# Mutating a minibinder against a KTSC domain protein

The target is a KTSC domain-containing protein from Weissella.

Target sequence: MEWIPVVSSNLNAIYYDAADSTIYINFKNGTAYAYPNTSIELFNDLLSAPSKGQFHHLYIKHLPYRRIS

Starting minibinder: SSFEEILRRAIAVYEEVMALFRRKLGELSGELRANFRAWFEKNIKDFRIMIALFQSGEAGEEDEGPEAYTPRHLLIDLRFFKAQLEEKIRQLQ

The two are predicted to dock like this:
């Protein structure tokens, strides 16, 4: 998994797996989450957001997820 | 409360951001003005939503799941955005 480090108050890194259509988010507290059935377009919007923490809260947090760490 | 104090500080940074934007917008005209306004509105939208949610009490993490987004995160992210705006302003000089 090739995490993309980000500048954020609460996210550490993000990744998109096109084979699984899944957004992965690693938080600064060490936890990580997988959001299946998400588009590359949503991931690119997250990547370009001026606050990735806000973007996650507003648009991703309530989607189905698995905790992976 | 710590929540209210930190939110007040975040709103103060938001107002600084707005003051910087308005001042630079007033110096621009034509396509430069239009493009700067569009860039700013695209980037400030979620900050406004988040402030409104905190002020109404609708934002908060009460269950398991990802770490909650808090007024402290908002304060830090507004400071990051203020720096980005200052850099954008320098590029337009």

Every structure and binding effect here comes from a prediction model, so each is a plausible guess rather than a measurement.

Round 1. What do D46->E and Y69->K do to the starting design, our initial reference? The binder's D46, in helix 2, touches target L58 and hydrogen-bonds to Y59. Its loop residue Y69 hydrogen-bonds to target S51 and lies against G53, Q54 and H57. Prediction: The pair is predicted to impair binding severely. No reliable bound structure emerges. A flexible, charged lysine may substitute badly for a flat ring, though the longer acid could also contribute.

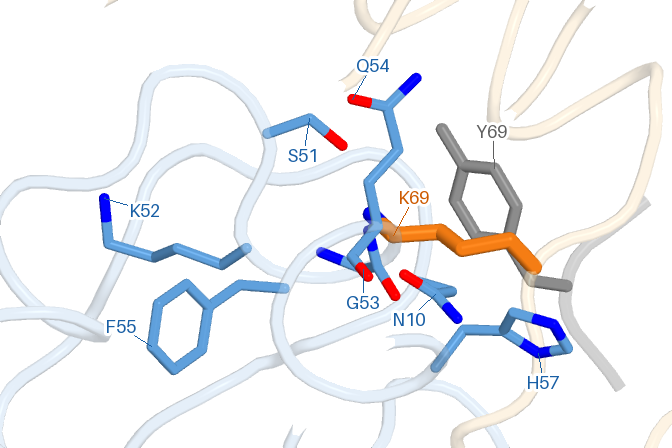
Y69->K overlaid on the reference pose near target S51, G53, Q54 and H57, with the old side chain gray, the new one orange and target residues blue. Each close-up shows one of several predicted models, with close polar atoms joined by dashes; the text follows the consensus of the predictions, so the two can differ.

Round 2. How does the binder take F47->W and E67->L? F47, in helix 2, rests on target P50, S51 and Q54, while the loop's E67 grazes target N10 and N29. Prediction: Predicted binding is reduced. W47 keeps the same partners and L67 settles on target F27 and Y33. However, binder P66 loses those rings and G65 loses its backbone hydrogen bond to Y33, so leucine may simply displace its neighbors.

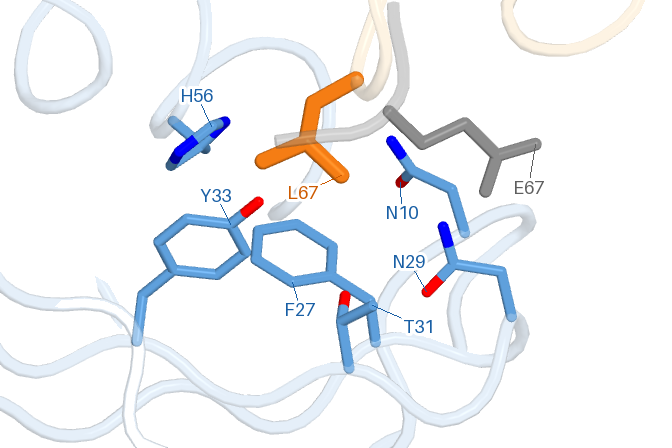
E67->L beside target N10, F27, N29 and Y33.

Round 3. What follows from M50->Q and F81->Y? The binder's M50, in helix 2, nestles against target Q54, H57 and L58, and F81, in helix 3, brushes target P50. Prediction: Predicted affinity falls steeply. The model cannot place the binder with confidence. Both mutations add polarity, and methionine's greasy chain plausibly suits L58 better than an amide does.

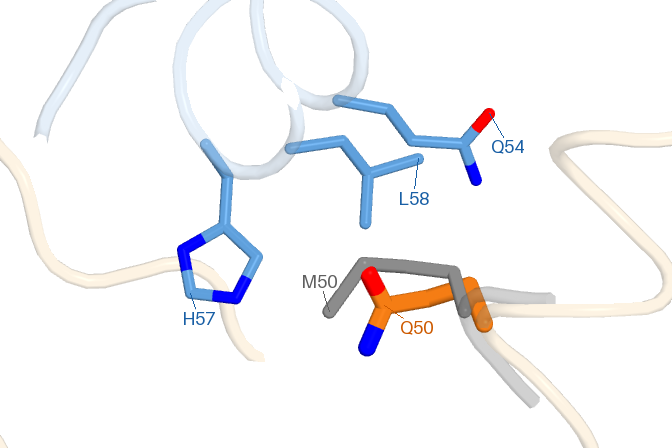
M50->Q with target Q54, H57 and L58.

Round 4. What about N43->I with D77->Q? N43, in helix 2, touches target P50. D77, in helix 3, hydrogen-bonds to target S51 and to both the side chain and backbone of S9. Prediction: This is a much poorer predicted binder. Its pose is uncertain. A short carboxylate is well suited to accepting bonds from neighboring serines, which may explain the loss, but isoleucine's share is unknown.

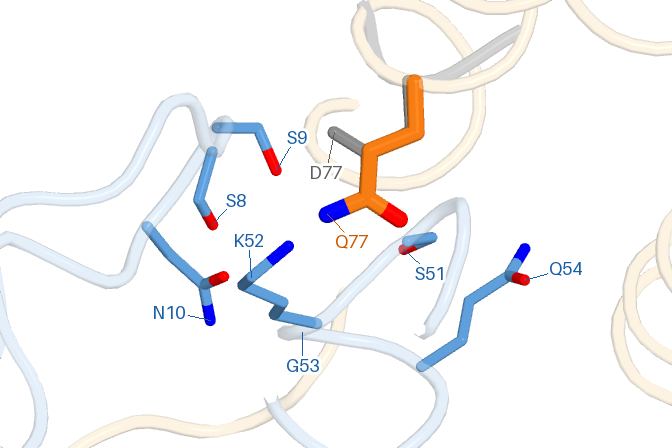
D77->Q superimposed on the reference pose, near target S9, N10 and S51.

Round 5. How do N43->D and A59->Y fare? The binder's N43 sits against target P50, and its loop residue A59 just reaches target H57. Prediction: The variant is far inferior by the score. D43 still meets P50, Y59 leans on H57, and binder K42 gains a hydrogen bond to the target's own Y59. Meanwhile, binder F47 leaves P50 and I49 leaves L58. A shifted helix 2 may be responsible, though the contacts hardly explain so large a drop.

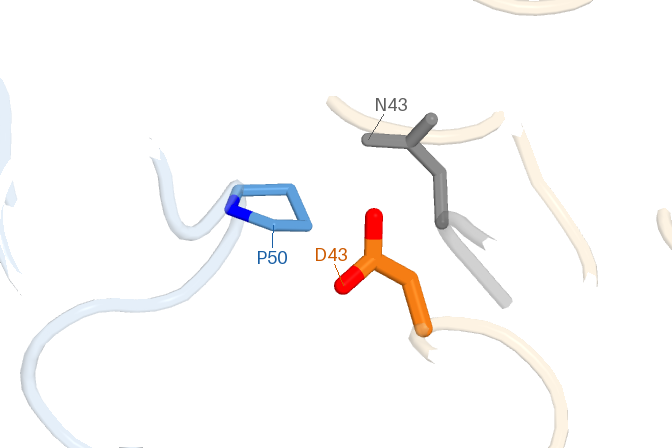
N43->D next to target P50.

Round 6. What happens with R8->E and F47->V? R8, in helix 1, has no lasting contact with the target, whereas F47 covers target P50, S51 and Q54. Prediction: Predicted binding is improved, and both mutations enter the reference. E8 stays off the interface. V47 gives up the ring's packing, but a backbone hydrogen bond links it to target Q54. Binder D46 now touches Q54 too, and Y69 moves its hydrogen bond there from S51. The gain could reflect this rearrangement or the distant charge reversal.

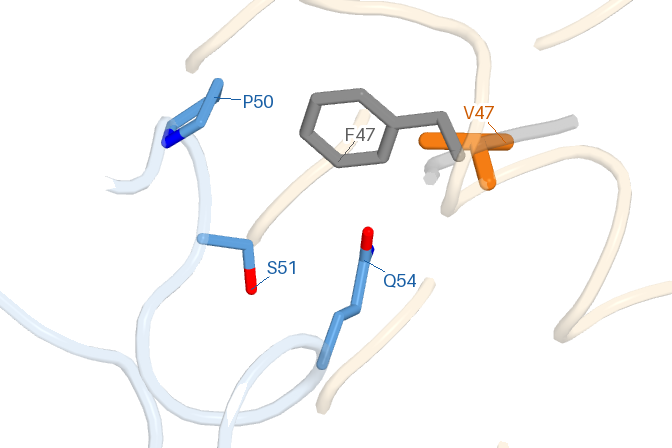
F47->V with target P50, S51 and Q54.

Round 7. Where do D46->S and D77->F lead? The binder's D46 touches target Q54 and L58 and hydrogen-bonds to Y59, while D77 bonds to target S9 and S51. Prediction: Predicted binding is sharply reduced. There is no trustworthy pose to inspect. Phenylalanine's ring cannot replace the bonds to the serines, and S46 may be too short to reach Y59.

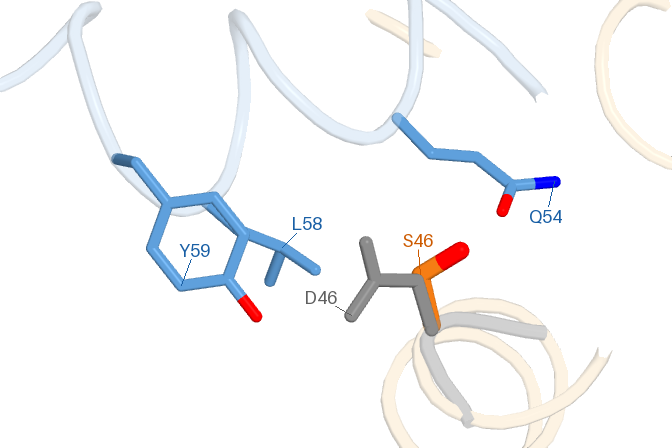
D46->S laid over the reference pose beside target Q54, L58 and Y59.

Round 8. What is the effect of Y69->F and H73->N? Y69 lies along target G53, Q54 and H57, hydrogen-bonding to Q54. H73, in helix 3, rests against target S9 and N10. Prediction: The variant is inferior by the score. F69 keeps the packing without the hydrogen bond, and N73 adds bonds to S9. Binder D77 and F80 gain contacts, but D46 and V47 release target Q54, and I49 releases L58. With gains and losses mixed, the cause is unclear.

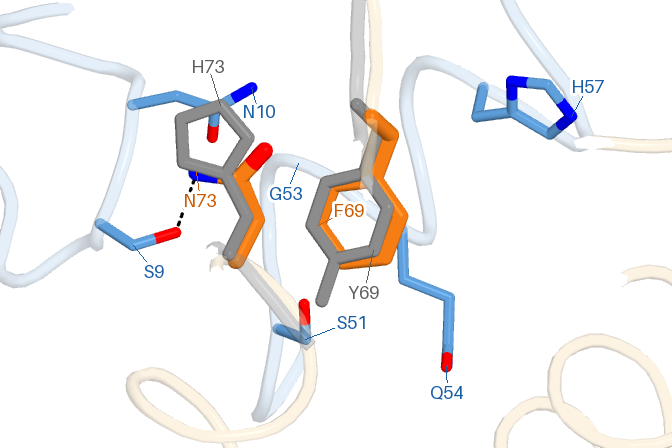
Y69->F and H73->N among target S9, N10, G53, Q54 and H57.

Round 9. How does the loop respond to P66->L and E67->Y? In the reference, P66 is surrounded by target F27, Y33, H56, K61 and Y65, with a backbone hydrogen bond to K61. E67 touches target F27 and N29. Prediction: Predicted affinity falls a long way. Y67 spreads over N10, F27 and N29, but L66 retains only Y33. Proline's compact, rigid ring probably fits this aromatic hollow in a way that leucine cannot.

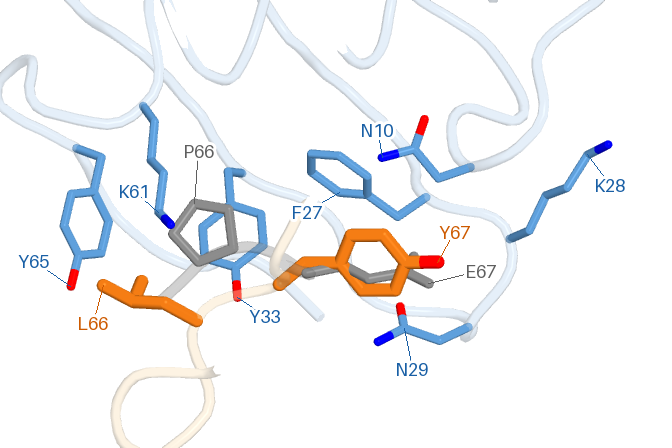
P66->L and E67->Y near target N10, F27, N29, Y33, K61 and Y65.

Round 10. What comes of Q55->E with H73->N? The binder's Q55, in helix 2, makes no regular target contact, and H73 touches target S9 and N10. Prediction: These mutations are predicted to impair binding. E55 remains unengaged, and N73 bonds to S9 but loses N10. In the binder's loop, E67 gains a bond to target Y33 as G65 loses one, and P66 slips off F27 and H56. Asparagine has now accompanied both this decline and that of round 8, hinting that histidine fits better.

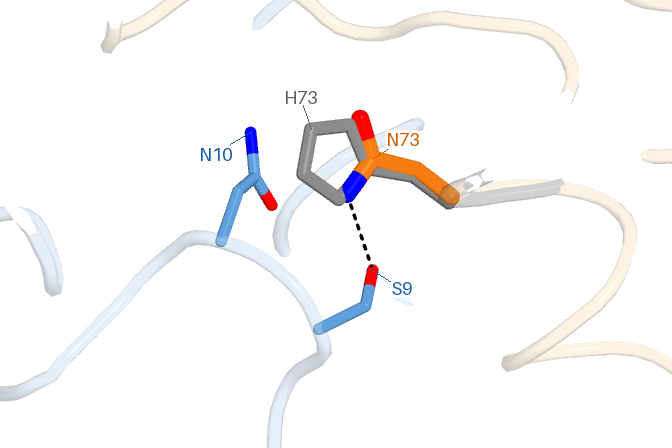
H73->N beside target S9 and N10.

Round 11. Do L53->A and L74->Q matter? L53, in helix 2, skims target H57 and L58, and L74, in helix 3, skims target Q54. Prediction: The result is a far poorer predicted binder. A53 loses touch with the target. Q74 hydrogen-bonds to Q54, but binder V47 and Y69 stop doing so, and K45 loses its bond to target Y59. The leucines may support the binder's own helix packing more than their light target contacts suggest.

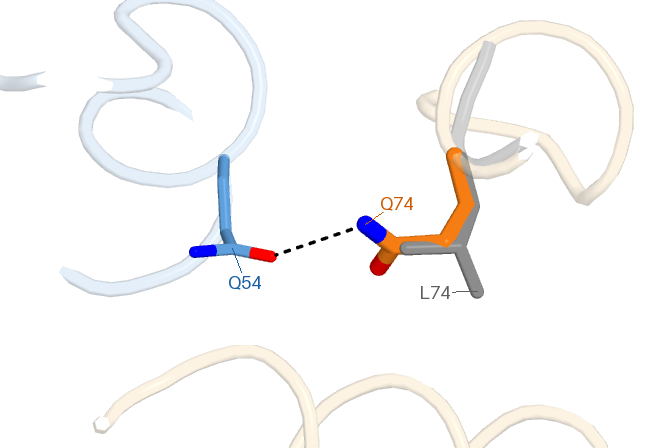
L74->Q with target Q54.

Round 12. What do Y69->M and D77->K bring? Y69 holds its ring against target G53, Q54 and H57 and bonds to Q54, while D77 bonds to target S9 and S51. Prediction: The pair is predicted to impair binding heavily. The model finds no convincing arrangement. Methionine lacks the flat face, and lysine replaces a short hydrogen-bond acceptor with a long donor. Either could be enough.

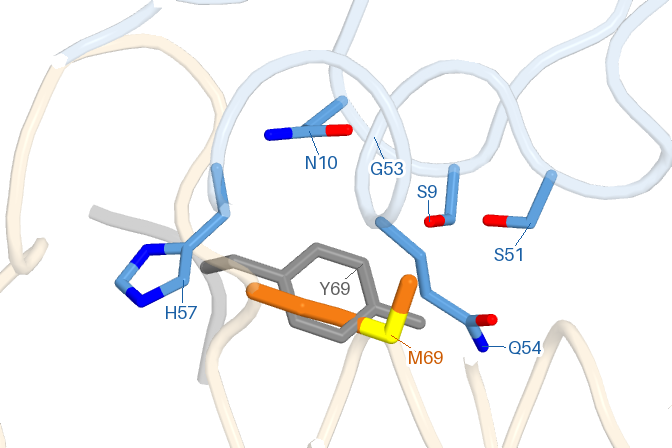
Y69->M placed on the reference pose near target S51, G53, Q54 and H57.

Round 13. How does D46->E combine with E67->K? The binder's D46 meets target Q54, L58 and Y59, bonding to the last, and E67 meets target F27 and N29. Prediction: Predicted binding is greatly reduced. E46 preserves the aspartate's contacts, K67 keeps only N29, and binder K45 loses its bond to Y59. These modest changes do not readily account for the size of the fall.

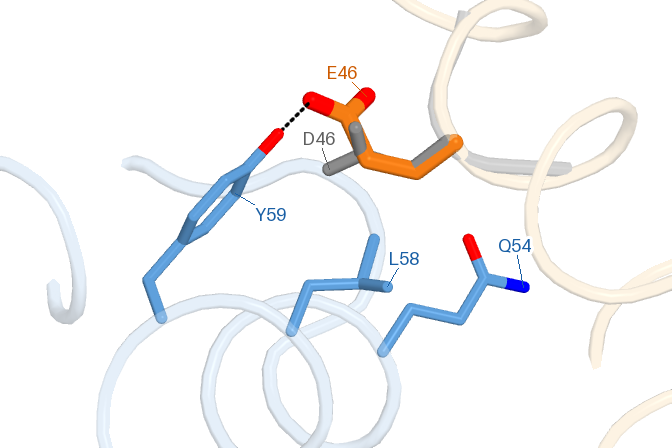
D46->E against target Q54, L58 and Y59.

Round 14. What happens with K45->A and H73->T? K45, in helix 2, hydrogen-bonds to target Y59, and H73 lies against target S9 and N10. Prediction: By the score, this variant is much inferior. A45 no longer reaches the target, T73 touches S9 alone, and binder V47 loses its backbone bond to Q54. Shortening both side chains probably loosens helices 2 and 3 at once.

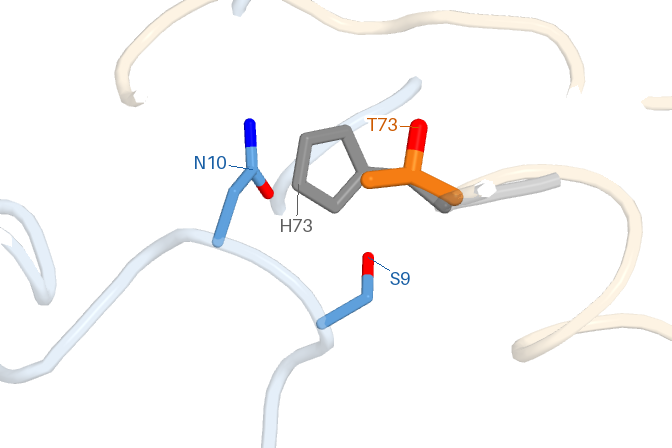
H73->T near target S9 and N10.

Round 15. What about L53->E and L74->A? The binder's L53 lightly contacts target H57 and L58, as L74 does target Q54. Prediction: Predicted affinity falls sharply. E53 gains a hydrogen bond to H57, but A74 makes no stable contact. Binder D46 and V47 let go of Q54, and P66 of target Y65. As in round 11, a new polar bond seems not to repay the loss of hydrophobic bulk.

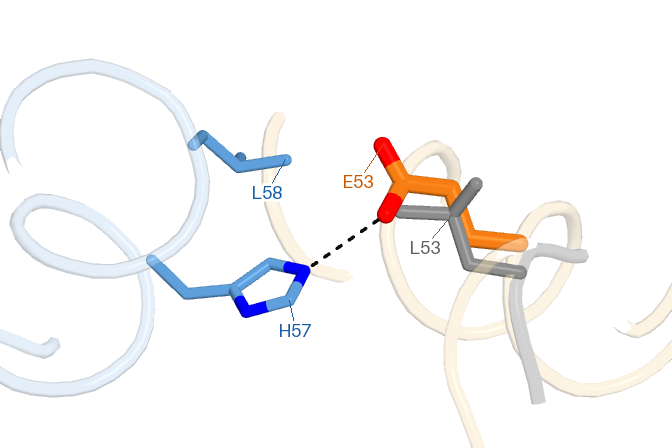
L53->E beside target H57 and L58.

Round 16. How do Y69->F and F80->N fare together? Y69 lines target G53, Q54 and H57 and bonds to Q54. F80, in helix 3, has no persistent target contact in the reference. Prediction: This is a better predicted binder, and both mutations are carried forward. F69 stays on G53 and Q54, and N80 grazes target V7. Binder H73 and D77 gain backbone hydrogen bonds with S9, and D77 nestles against S51, while helix 2 sheds contacts with Q54 and L58. The tyrosine hydroxyl looks dispensable. Round 8 shares F69 and similar shifts, so the difference lies in having N80, keeping H73, or both.

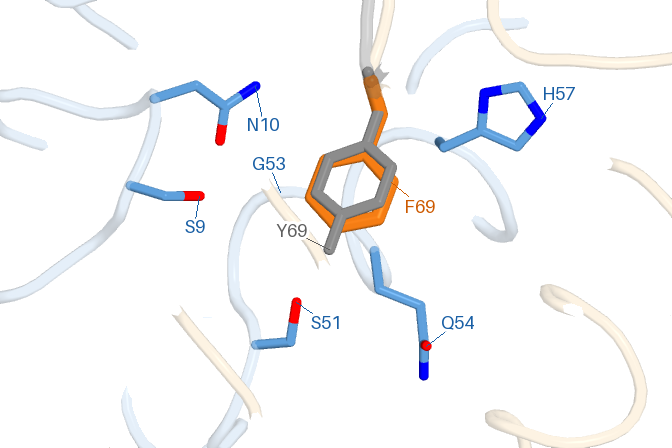
Y69->F with target S51, G53, Q54 and H57.

Round 17. What follows from K42->N and G65->S? The binder's K42, in helix 2, forms a salt bridge with target D45, and the loop's G65 has a backbone hydrogen bond to target Y33. Prediction: Predicted binding is strongly reduced. N42 merely brushes P50, and S65 disengages. Binder P66 leaves F27, Y33 and H56, gaining a backbone bond to N29, while V47 and I49 recover contacts. Glycine may permit a backbone shape that seats the proline, though the lost salt bridge could matter too.

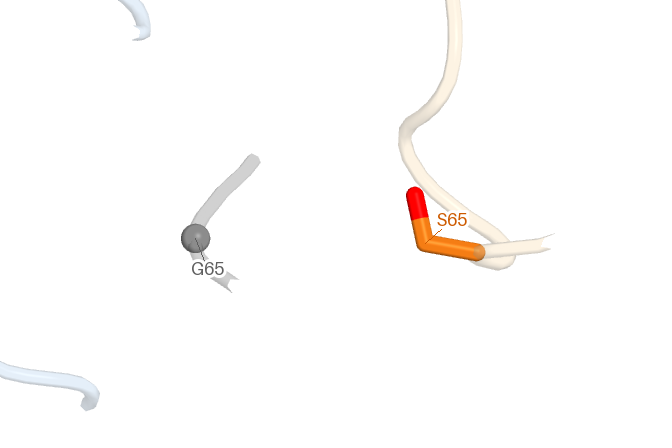
G65->S, with the old binder laid onto the new pose and no target residue close enough to draw.

Round 18. What is the effect of V47->F and E67->P? The binder's V47 now only just reaches target Q54, and E67 touches target N29. Prediction: The pair is predicted to improve binding and joins the reference. The restored F47 covers P50, S51 and Q54, and P67 rests on F27. Binder D46, I49 and P66 regain target Q54, L58 and K61, respectively. Proline may stiffen the loop without displacing P66. Since removing F47 accompanied a gain in round 6, its worth may depend on context, or the partner mutations may drive both gains.

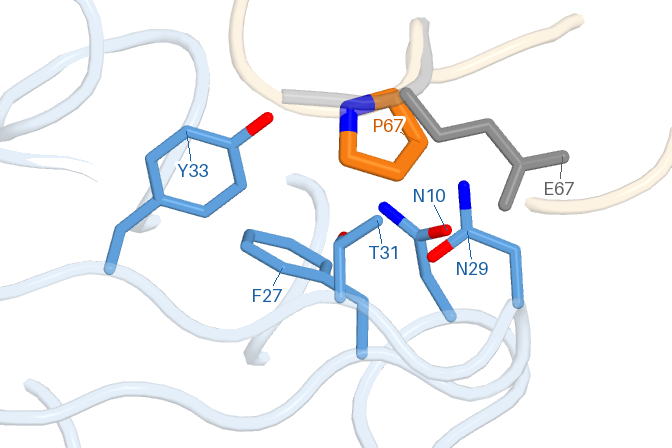
E67->P near target F27, N29 and Y33.

Round 19. How does the binder respond to M50->N and H73->S? M50 lies against target Q54, H57 and L58. H73 touches target S9 and N10, with a backbone hydrogen bond to S9. Prediction: Predicted affinity falls substantially. N50 bonds to Q54 and keeps L58 but loses H57. S73 hardly reaches S9, and binder P66 loses target K61. The smaller polar side chains probably leave both patches underfilled.

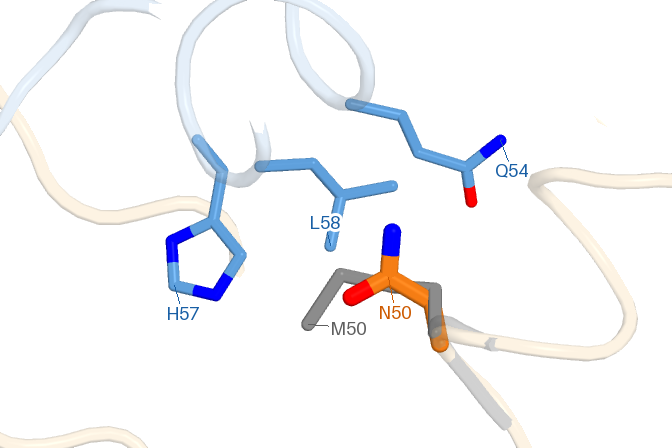
M50->N with target Q54, H57 and L58.

The best design overall comes from round 18. It carries R8->E, E67->P, Y69->F and F80->N, has a confidently modelled interface, and is a far better predicted binder than the start.

Final sequence: SSFEEILERAIAVYEEVMALFRRKLGELSGELRANFRAWFEKNIKDFRIMIALFQSGEAGEEDEGPPAFTPRHLLIDLRNFKAQLEEKIRQLQ

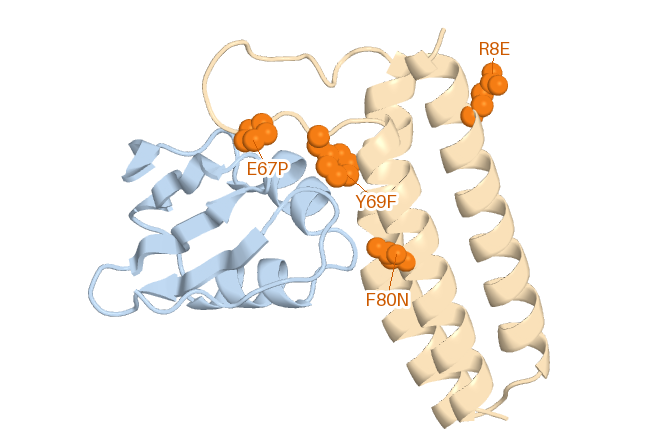
The final complex, with the target pale blue, the binder pale orange and side chains that differ from the start as orange spheres.

What does this target want? Mutations always came in pairs, so preferences at single positions are inferences. Along the target's stretch from P50 to Y59, the predictions favor hydrophobic packing from binder I49 and M50, an aromatic ring at 69, and hydrogen bonds from K45 and D46 to Y59. Position 47 accommodates valine or phenylalanine, with the ring covering P50 in the best design.

At the target's aromatic patch around F27 and Y33, the predictions favor a binder loop of G65, P66 and P67. Near target S9, N10 and S51, they favor histidine at 73 and a short acid at 77. Every variant replacing D77 lacks a dependable pose.

The predictions argue against disturbing G65 or P66, shrinking H73, putting an amide at 50, and replacing both supporting leucines, L53 and L74. An extra hydrogen bond is not expected to make up for lost packing.